User: The target is a bacterial helix-turn-helix transcriptional regulator: MPDETGHPALDEMELGAMFAALADPLRRQVVLTLAASQDTVRHCSAFDLPVTKATRTHHFRVLRESGLIRQVDCGNARTNRLRWDDLRARFPDLVALLQAEAEAQAAHGTREGAARPDPEATRI

The starting antibody Fv, numbered sequentially along each chain, is: VH: EVQLVQSGAEVKKPGSSVKVSCKASGGTFRDYPISWVRQAPGQGLEWMGVIDPEDDIKNYAQKFQGRVTITADESTSTAYMELSSLRSEDTAVYYCARTGRDSSTGKTVTYWGQGTLVTVSS VL: NFMLTQPHSVSESPGKTVTISCTRSSGSIDDEYVQWYQQRPGSAPTTVIYDDDNRPSGVPDRFSGSIDSSSNSASLTISGLKTEDEADYYCQSFDASLESEVFGGGTKLTVL

Structure prediction before any mutation:
């Protein structure tokens, strides 16, 4: 049972629930974005998910209830961070995997959506 | 039940600092961020900032950046807001607020402290 | 950054229905959830609506919240008005670009 904030206790965290949460590409994008920087804290809207507000709320609820993130609610401002210390205590190999995947994502630049001007685009 | 009890009213001179306390009870202190909101006489509510006691991460409103310091002490379940370089326009009631889940419905709710009047006068 | 604009005051008779608007000046009202607070004179605010349209425990079902995307606004509706509903009402949302909470200017509800 999650606590009053909807977070599983350390001994309630289950690997299967975490994999189920990570199976969705949008939820995986959120987790890898948070994993890309140490101590990353981000608001739900900062991930630019291409979904309705209600669907966004559902995705973060699934992540929270899996134990992957700690979500903090102060009014309608909700911040999200990975539960690094808890994940390291219970699932150190998962932490290593998430960090490796986040580094791989950053090296490719495909998830950042970075655009470069194409110097060839104006040629006749 | 979540309760927030604030320190008593203060009278301060311009240029000084004030530190208002907010003792939380109910729930686990580090699970719930504490926000600070002020209200000048006859005016609306103005957000000042927030602290997450879990990792000591803070966000301040741009207007107060550089003058406000929000801290938390887990051992006493108390959050603090310190405002420096006080001016007469800082005269206001200062509230702490905390979001939590209503145990009877499971729904999210915000709990407010009783308010602390800070008067800045020469 | 954006502002939330509320009417300065509204009034209505007991037993009737009142609607208080909250219009977002830039960006979409749908980007972030809206909360509504009630503040009686001399008292701290209390939440009457959170996450657009949800009521906390203890708030009567005659209080309801809604969002109108086409007018870029949120609304608080109070039906069956009682004299105890006389208070100031504030909407609140979040500005992700400033990482800041934004309050509306407040609406004084008079029940007469």
């Amino acid at each position: 049972m999650p606590d009053e904030t909807g977070h599983p206790a350390l001994d309630e965290m289950e690997l299967g629930a975490m994999f189920a949460a990570l199976a969705d590409p949008l939820r995986r994008q959120v987790v890898l974005t948070l994993a890309a920087s140490q101590d990353t804290v981000r608001h739900c809207s900062a991930f630019d998910l291409p979904v309705t507000k209600a669907t966004r709320t559902h995705h973060f609820r699934v992540l929270r209830e899996s134990g992957l993130i700690r979500q903090v609610d102060c009014g309608n401002a909700r911040t999200n961070r990975l539960r690094w210390d808890d994940l390291r205590a219970r699932f150190p190999d998962l932490v290593a995997l998430l960090q490796a995947e986040a580094e791989a994502q950053a090296a490719h630049g495909t998830r950042e959506g970075a655009a470069r001007p194409d110097p060839e685009a104006t040629r006749i | 039940e979540v309760q927030l009890v604030q320190s008593g009213a203060e009278v301060k001179k311009p240029g000084s600092s004030v530190k208002v306390s907010c003792k939380a009870s109910g729930g686990t202190f580090r699970d719930y961020p504490i926000s600070w909101v002020r209200q000048a006489p006859g005016q609306g509510l103005e957000w000042m900032g927030v602290i997450d006691p879990e990792d000591d991460i803070k966000n301040y409103a741009q207007k107060f950046q550089g003058r406000v310091t929000i801290t938390a002490d887990e051992s006493t379940s108390t959050a603090y807001m310190e405002l420096s370089s006080l001016r007469s326009e800082d005269t206001a009631v200062y509230y702490c607020a905390r979001t939590g889940r209503d145990s009877s419905t499971g729904k999210t709710v915000t709990y407010w402290g009783q308010g602390t009047l800070v008067t800045v006068s020469s | 950054n954006f502002m939330l604009t509320q009417p300065h005051s509204v009034s209505e008779s007991p037993g009737k229905t009142v609607t208080i608007s909250c219009t977002r000046s830039s960006g979409s009202i749908d980007d972030e959830y809206v909360q509504w607070y009630q503040q009686r004179p001399g008292s701290a605010p209390t939440t009457v609506i959170y996450d657009d349209d949800n009521r906390p425990s203890g708030v009567p079902d005659r209080f309801s919240g809604s969002i109108d995307s086409s007018s870029n606004s949120a609304s608080l509706t109070i039906s069956g008005l009682k004299t105890e509903d006389e208070a100031d009402y504030y909407c609140q949302s979040f500005d992700a670009s400033l990482e800041s909470e934004v309050f509306g200017g407040g609406t004084k509800l008079t029940v007469l």

Reply: Every structure and change in binding here is a prediction, not a measurement.

User: Which way does affinity move with light Y33H?

Reply: Light Y33 rests against target K53 and hydrogen-bonds to T57 and the N76 backbone. Predicted affinity moves downward, so the starting design remains the baseline. The mutant has no reliable pose, but histidine may be too short to span those partners.

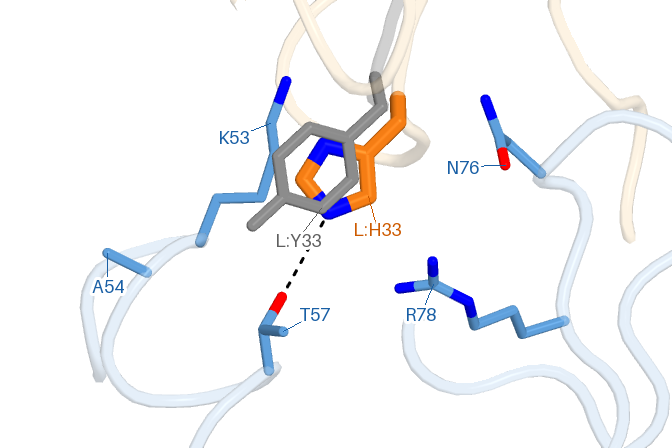
Light Y33H near target K53, T57 and N76, with the old side chain gray, the new one orange and target residues blue. These views use one predicted model apiece and draw its polar contacts as dashes; a bond that most other predictions lack is treated as absent in the text.

User: Is light E32T a favourable substitution?

Reply: Light E32 forms a salt bridge with target R56, a hydrogen bond with S45 and a backbone hydrogen bond with K53. The substitution is predicted to be unfavourable and is dropped. Its contacts are uncertain, though a short, neutral threonine cannot replace the charge pairing.

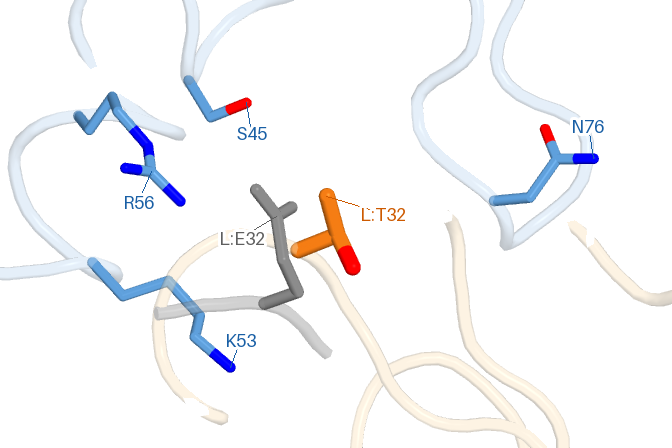
Light E32T with target S45, K53 and R56.

User: Does the binder attach better after heavy V50M with light Y33T/S93R?

Reply: Heavy V50 has no steady contact, light Y33 holds target K53, T57 and N76, and light S93 hydrogen-bonds to N76. It is expected to attach less well, so the baseline stands. No dependable pose emerges. Losing the tyrosine again may contribute, but the three effects cannot be separated.

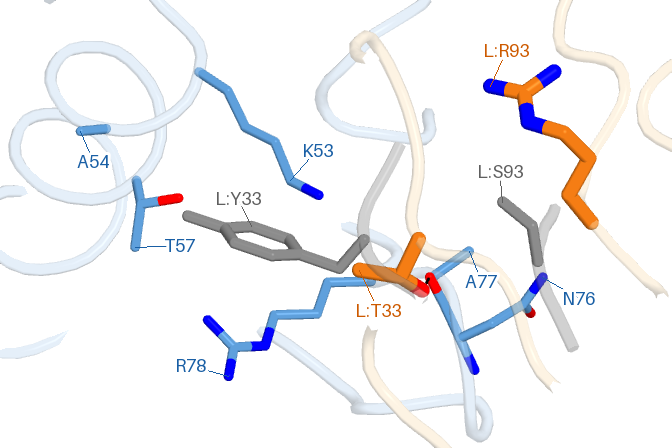
Light Y33T/S93R with target K53, T57 and N76.

User: Does heavy T99L/G100Y with light E101Q leave binding unchanged?

Reply: Heavy T99 lies against target D73 and hydrogen-bonds to the G75 backbone. Heavy G100 has no lasting contact, and light E101 grazes target C74 through A77. Predicted binding goes up, making this the baseline.

Heavy L99 now rests on target G75, heavy Y100 finds no steady partner, and light Q101 hydrogen-bonds to target N76. Heavy R101 trades its bond to the target E4 backbone for a salt bridge with D73, while nearing the like-charged R78. The new polar pairings may explain the gain, but no substitution earns sole credit.

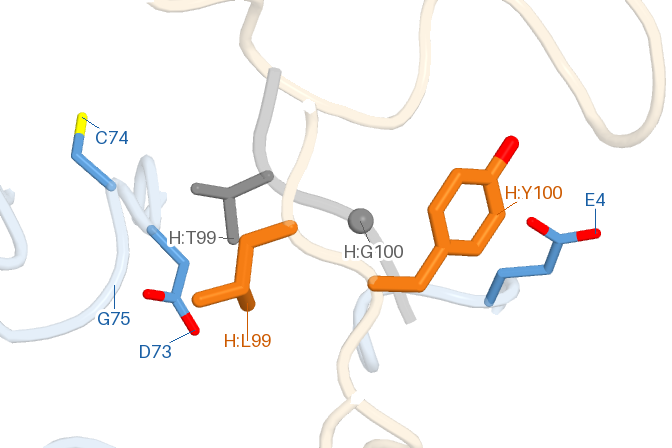
Heavy T99L/G100Y with target E4, D73, C74 and G75.

User: Does the heavy K58R mutant outperform the baseline?

Reply: Heavy K58 only brushes target R123 and I124. The two designs are predicted to perform alike, so lysine stays. Arginine makes no stable contact, suggesting that this position contributes little.

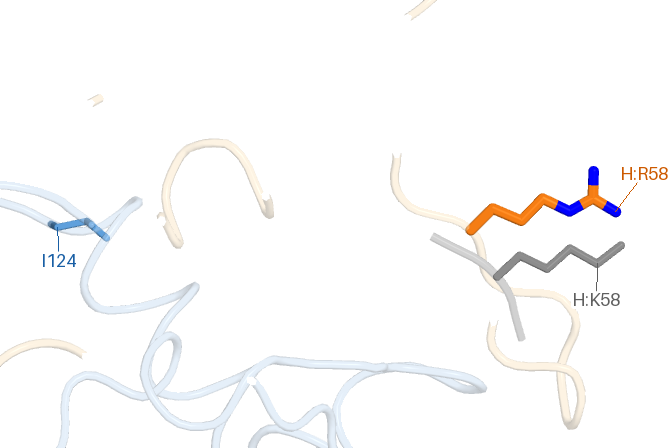
Heavy K58R with target I124.

User: Would heavy D52E/T110D bind any differently?

Reply: In the baseline, heavy D52 forms a salt bridge with target R70 and touches V72, while heavy T110 has no regular partner. The mutant is modelled to bind more strongly and becomes the baseline.

Heavy E52 sits against target V72 and C74, hydrogen-bonds to T79 and pairs with R81. Heavy D110 makes no steady contact. Elsewhere, heavy Y32 gains a bond to target E4, and heavy Y100 and R101 add contacts with target D73. Glutamate's extra reach plausibly helps, though an indirect effect of heavy D110 remains possible.

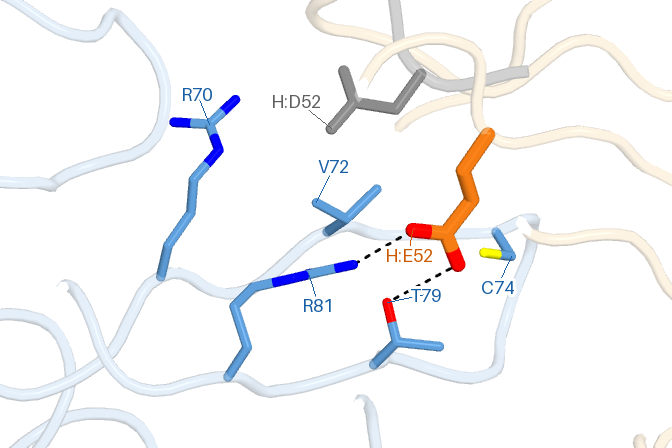
Heavy D52E with target R70, V72, T79 and R81.

User: Where does affinity go with light Q101V?

Reply: Light Q101 hydrogen-bonds to target N76 and the C74 backbone. Computed affinity goes downward, so glutamine stays. Valine loses both bonds, and heavy E52 loses target T79 and R81. The amide probably helps seat this target loop.

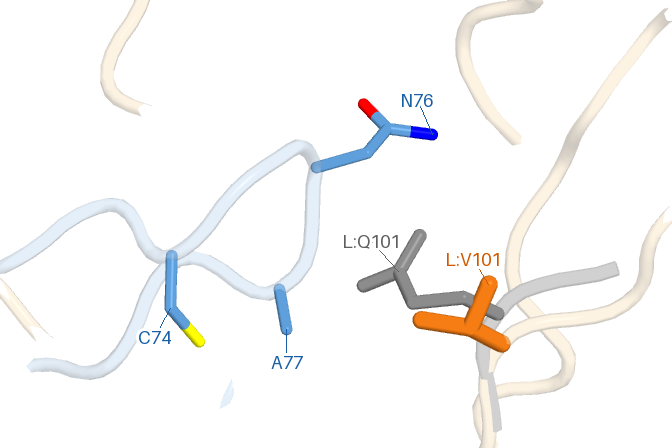
Light Q101V with target C74, N76 and A77.

User: Is heavy E52L/D55S with light F94R favourable?

Reply: Both heavy-chain acids pair with target R81, and heavy E52 also contacts target V72, C74 and T79. Light F94 leans on target H43 and A77. The prediction is strongly unfavourable, and the baseline holds. The mutant cannot be placed reliably. Removing two salt bridges while swapping an aromatic ring for a positive charge could all be costly.

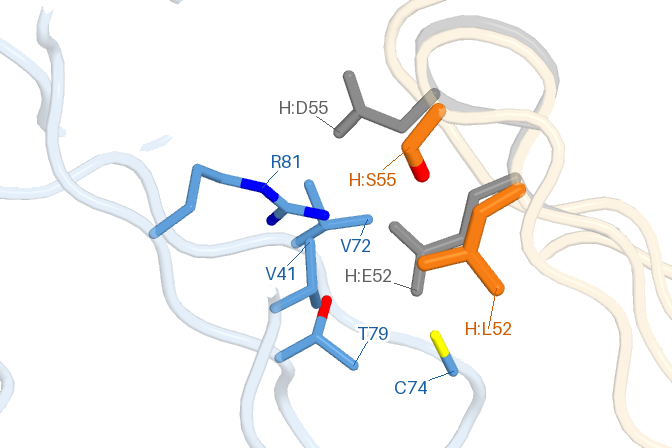
Heavy E52L/D55S laid onto the earlier design's pose, with target V72, T79 and R81.

User: After heavy T28S, does the binder attach better?

Reply: Heavy T28 has no consistent target contact. The mutant is predicted to attach better and is carried forward. Serine only skims target E4. Heavy S103 gains a bond to the target G6 backbone, and heavy L99 and R101 settle against target G75 and D73, while other contacts disappear. These shifts do not clearly explain the gain.

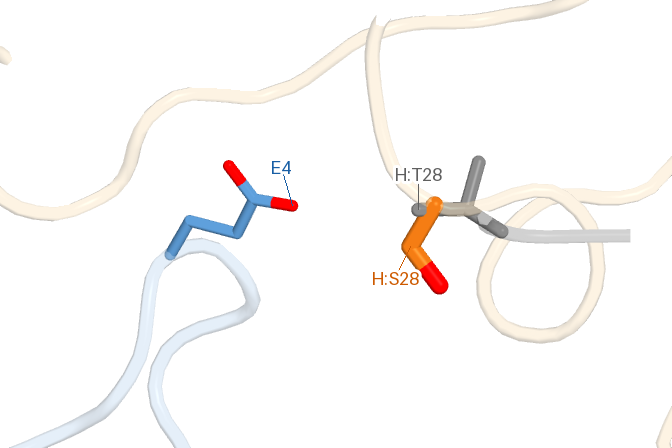
Heavy T28S with target E4.

User: Is binding unchanged by heavy L99A/S103A?

Reply: Heavy L99 covers target G75. Heavy S103 hydrogen-bonds to the backbone of target D3, E4 and G6 and touches T5. Predicted binding goes down, so the pair is dropped. Heavy A99 scarcely reaches target D73 and G75, while heavy A103 keeps only target T5 and a backbone-to-backbone bond with E4. This pair alone cannot show whether lost packing or lost bonds matter more.

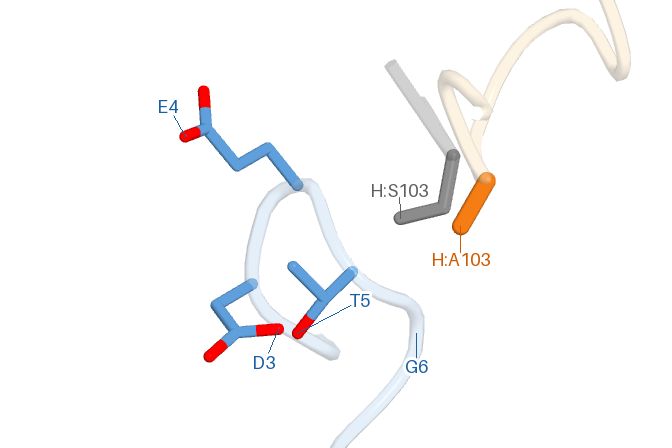
Heavy S103A with target D3, E4, T5 and G6.

User: Does heavy E52V outperform the baseline?

Reply: Heavy E52 touches target V72, hydrogen-bonds to T79 and forms a salt bridge with R81. The mutant is expected to underperform, so glutamate stays. Valine lies against target V72 and C74 but loses both polar links, suggesting that hydrophobic contact alone is insufficient here.

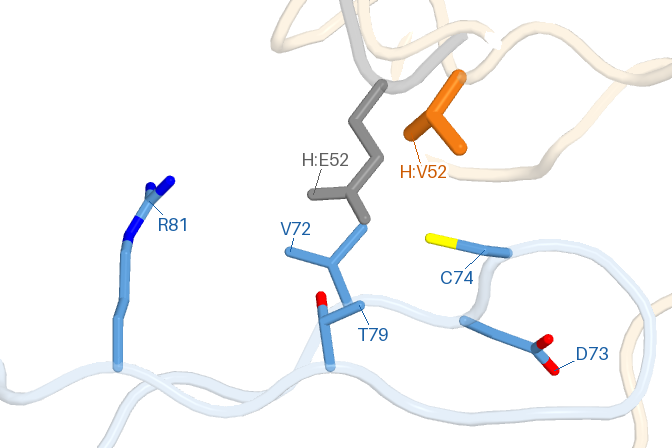
Heavy E52V with target V72, C74, T79 and R81.

User: Would light I29Q/D30Y/A96S bind differently from the baseline?

Reply: Light I29 and D30 graze target K53, and light A96 grazes target S45. The mutant is predicted to bind far more weakly and is set aside. Light Q29 and Y30 make backbone hydrogen bonds with target K53, the tyrosine meets target T52, and light S96 stays marginal. Heavy R101 and S103 each lose a contact, but the contacts hardly explain so large a drop. Replacing isoleucine might unsettle the light-chain loop.

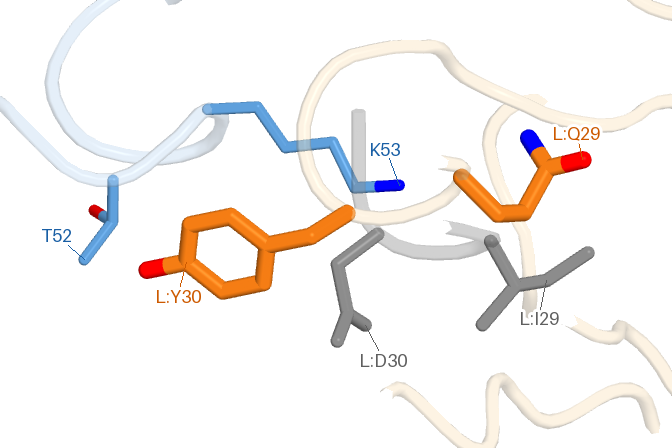
Light I29Q/D30Y with target T52 and K53.

User: In which direction does heavy R101K move affinity?

Reply: Heavy R101 lies against target D73 and forms a salt bridge with it, near the like-charged R78. Modelled affinity moves downward, so arginine stays. Lysine only brushes target D73, G75 and R78. Arginine's longer reach and broad charged tip apparently matter beyond charge alone.

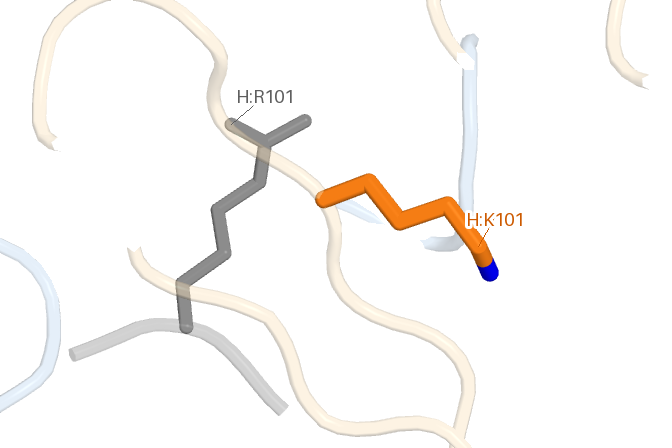
Heavy R101K, with the old binder laid onto the new pose and no target residue close enough to draw.

User: Is the reversion heavy Y100G favourable?

Reply: Heavy Y100 makes only glancing contact with target E4. The change is predicted to be neutral, and the baseline keeps tyrosine. Glycine just skims target D73 and G75, and heavy R101 loses its packing against D73. The ring seems dispensable, hinting that the earlier gain owed more to heavy T99L or light E101Q.

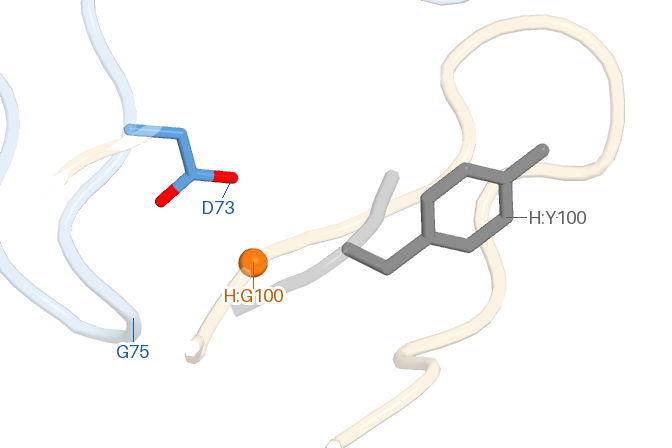
Heavy Y100G, with the old binder laid onto the new pose, near target D73 and G75.

User: Does the binder attach better with heavy S103A alone?

Reply: Heavy S103 bonds to the backbone of target D3, E4 and G6 and rests on T5. The mutant is predicted to attach better and becomes the baseline. Alanine retains target T5 and the backbone-to-backbone bond with E4, so the hydroxyl appears unnecessary, though the contacts do not explain the gain. This points to heavy L99A as the likely cost in the earlier pair.

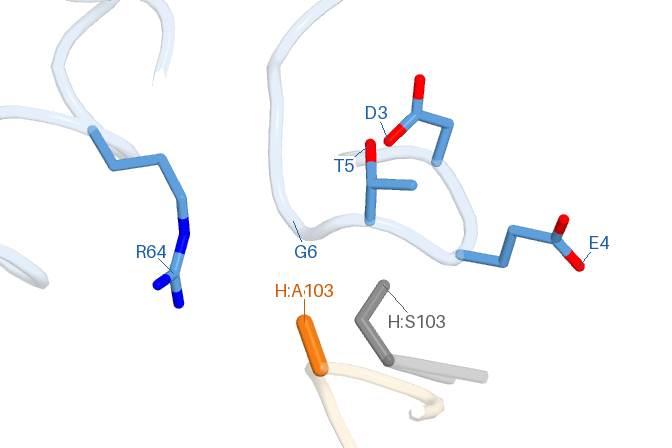
Heavy S103A with target D3, E4, T5, G6 and R64.

User: Which design is best overall, and what does this target want?

Reply: The best carries heavy T28S/D52E/T99L/G100Y/S103A/T110D and light E101Q. It is predicted to bind far better than the start, with a confidently modelled interface: VH: EVQLVQSGAEVKKPGSSVKVSCKASGGSFRDYPISWVRQAPGQGLEWMGVIEPEDDIKNYAQKFQGRVTITADESTSTAYMELSSLRSEDTAVYYCARLYRDASTGKTVDYWGQGTLVTVSS VL: NFMLTQPHSVSESPGKTVTISCTRSSGSIDDEYVQWYQQRPGSAPTTVIYDDDNRPSGVPDRFSGSIDSSSNSASLTISGLKTEDEADYYCQSFDASLESQVFGGGTKLTVL

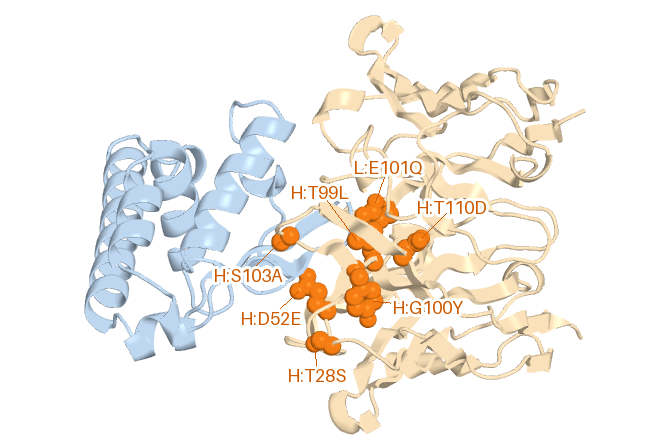
The whole final complex, with the target pale blue, the binder pale orange and side chains that differ from the start as orange spheres.

The predictions favour acids facing the target's basic residues, especially heavy E52 at target R81 and light E32 at target R56. Heavy D31, E54 and D55 and light D51 and D52 add salt bridges, though none is tested alone.

Around target D73 through N76, they favour arginine at heavy 101, leucine's bulk at heavy 99, glutamine at light 101 and tyrosine at light 33. Light F94 supplies an aromatic contact with target H43 and A77. Small residues suit heavy 28 and 103, while heavy 58 and 100 tolerate the alternatives tried.

The predictions argue against replacing the polar anchors at heavy 52 and light 101 with valine, shortening light E32, light Y33 or heavy L99, treating lysine as equivalent to heavy R101, or combining light I29Q/D30Y/A96S.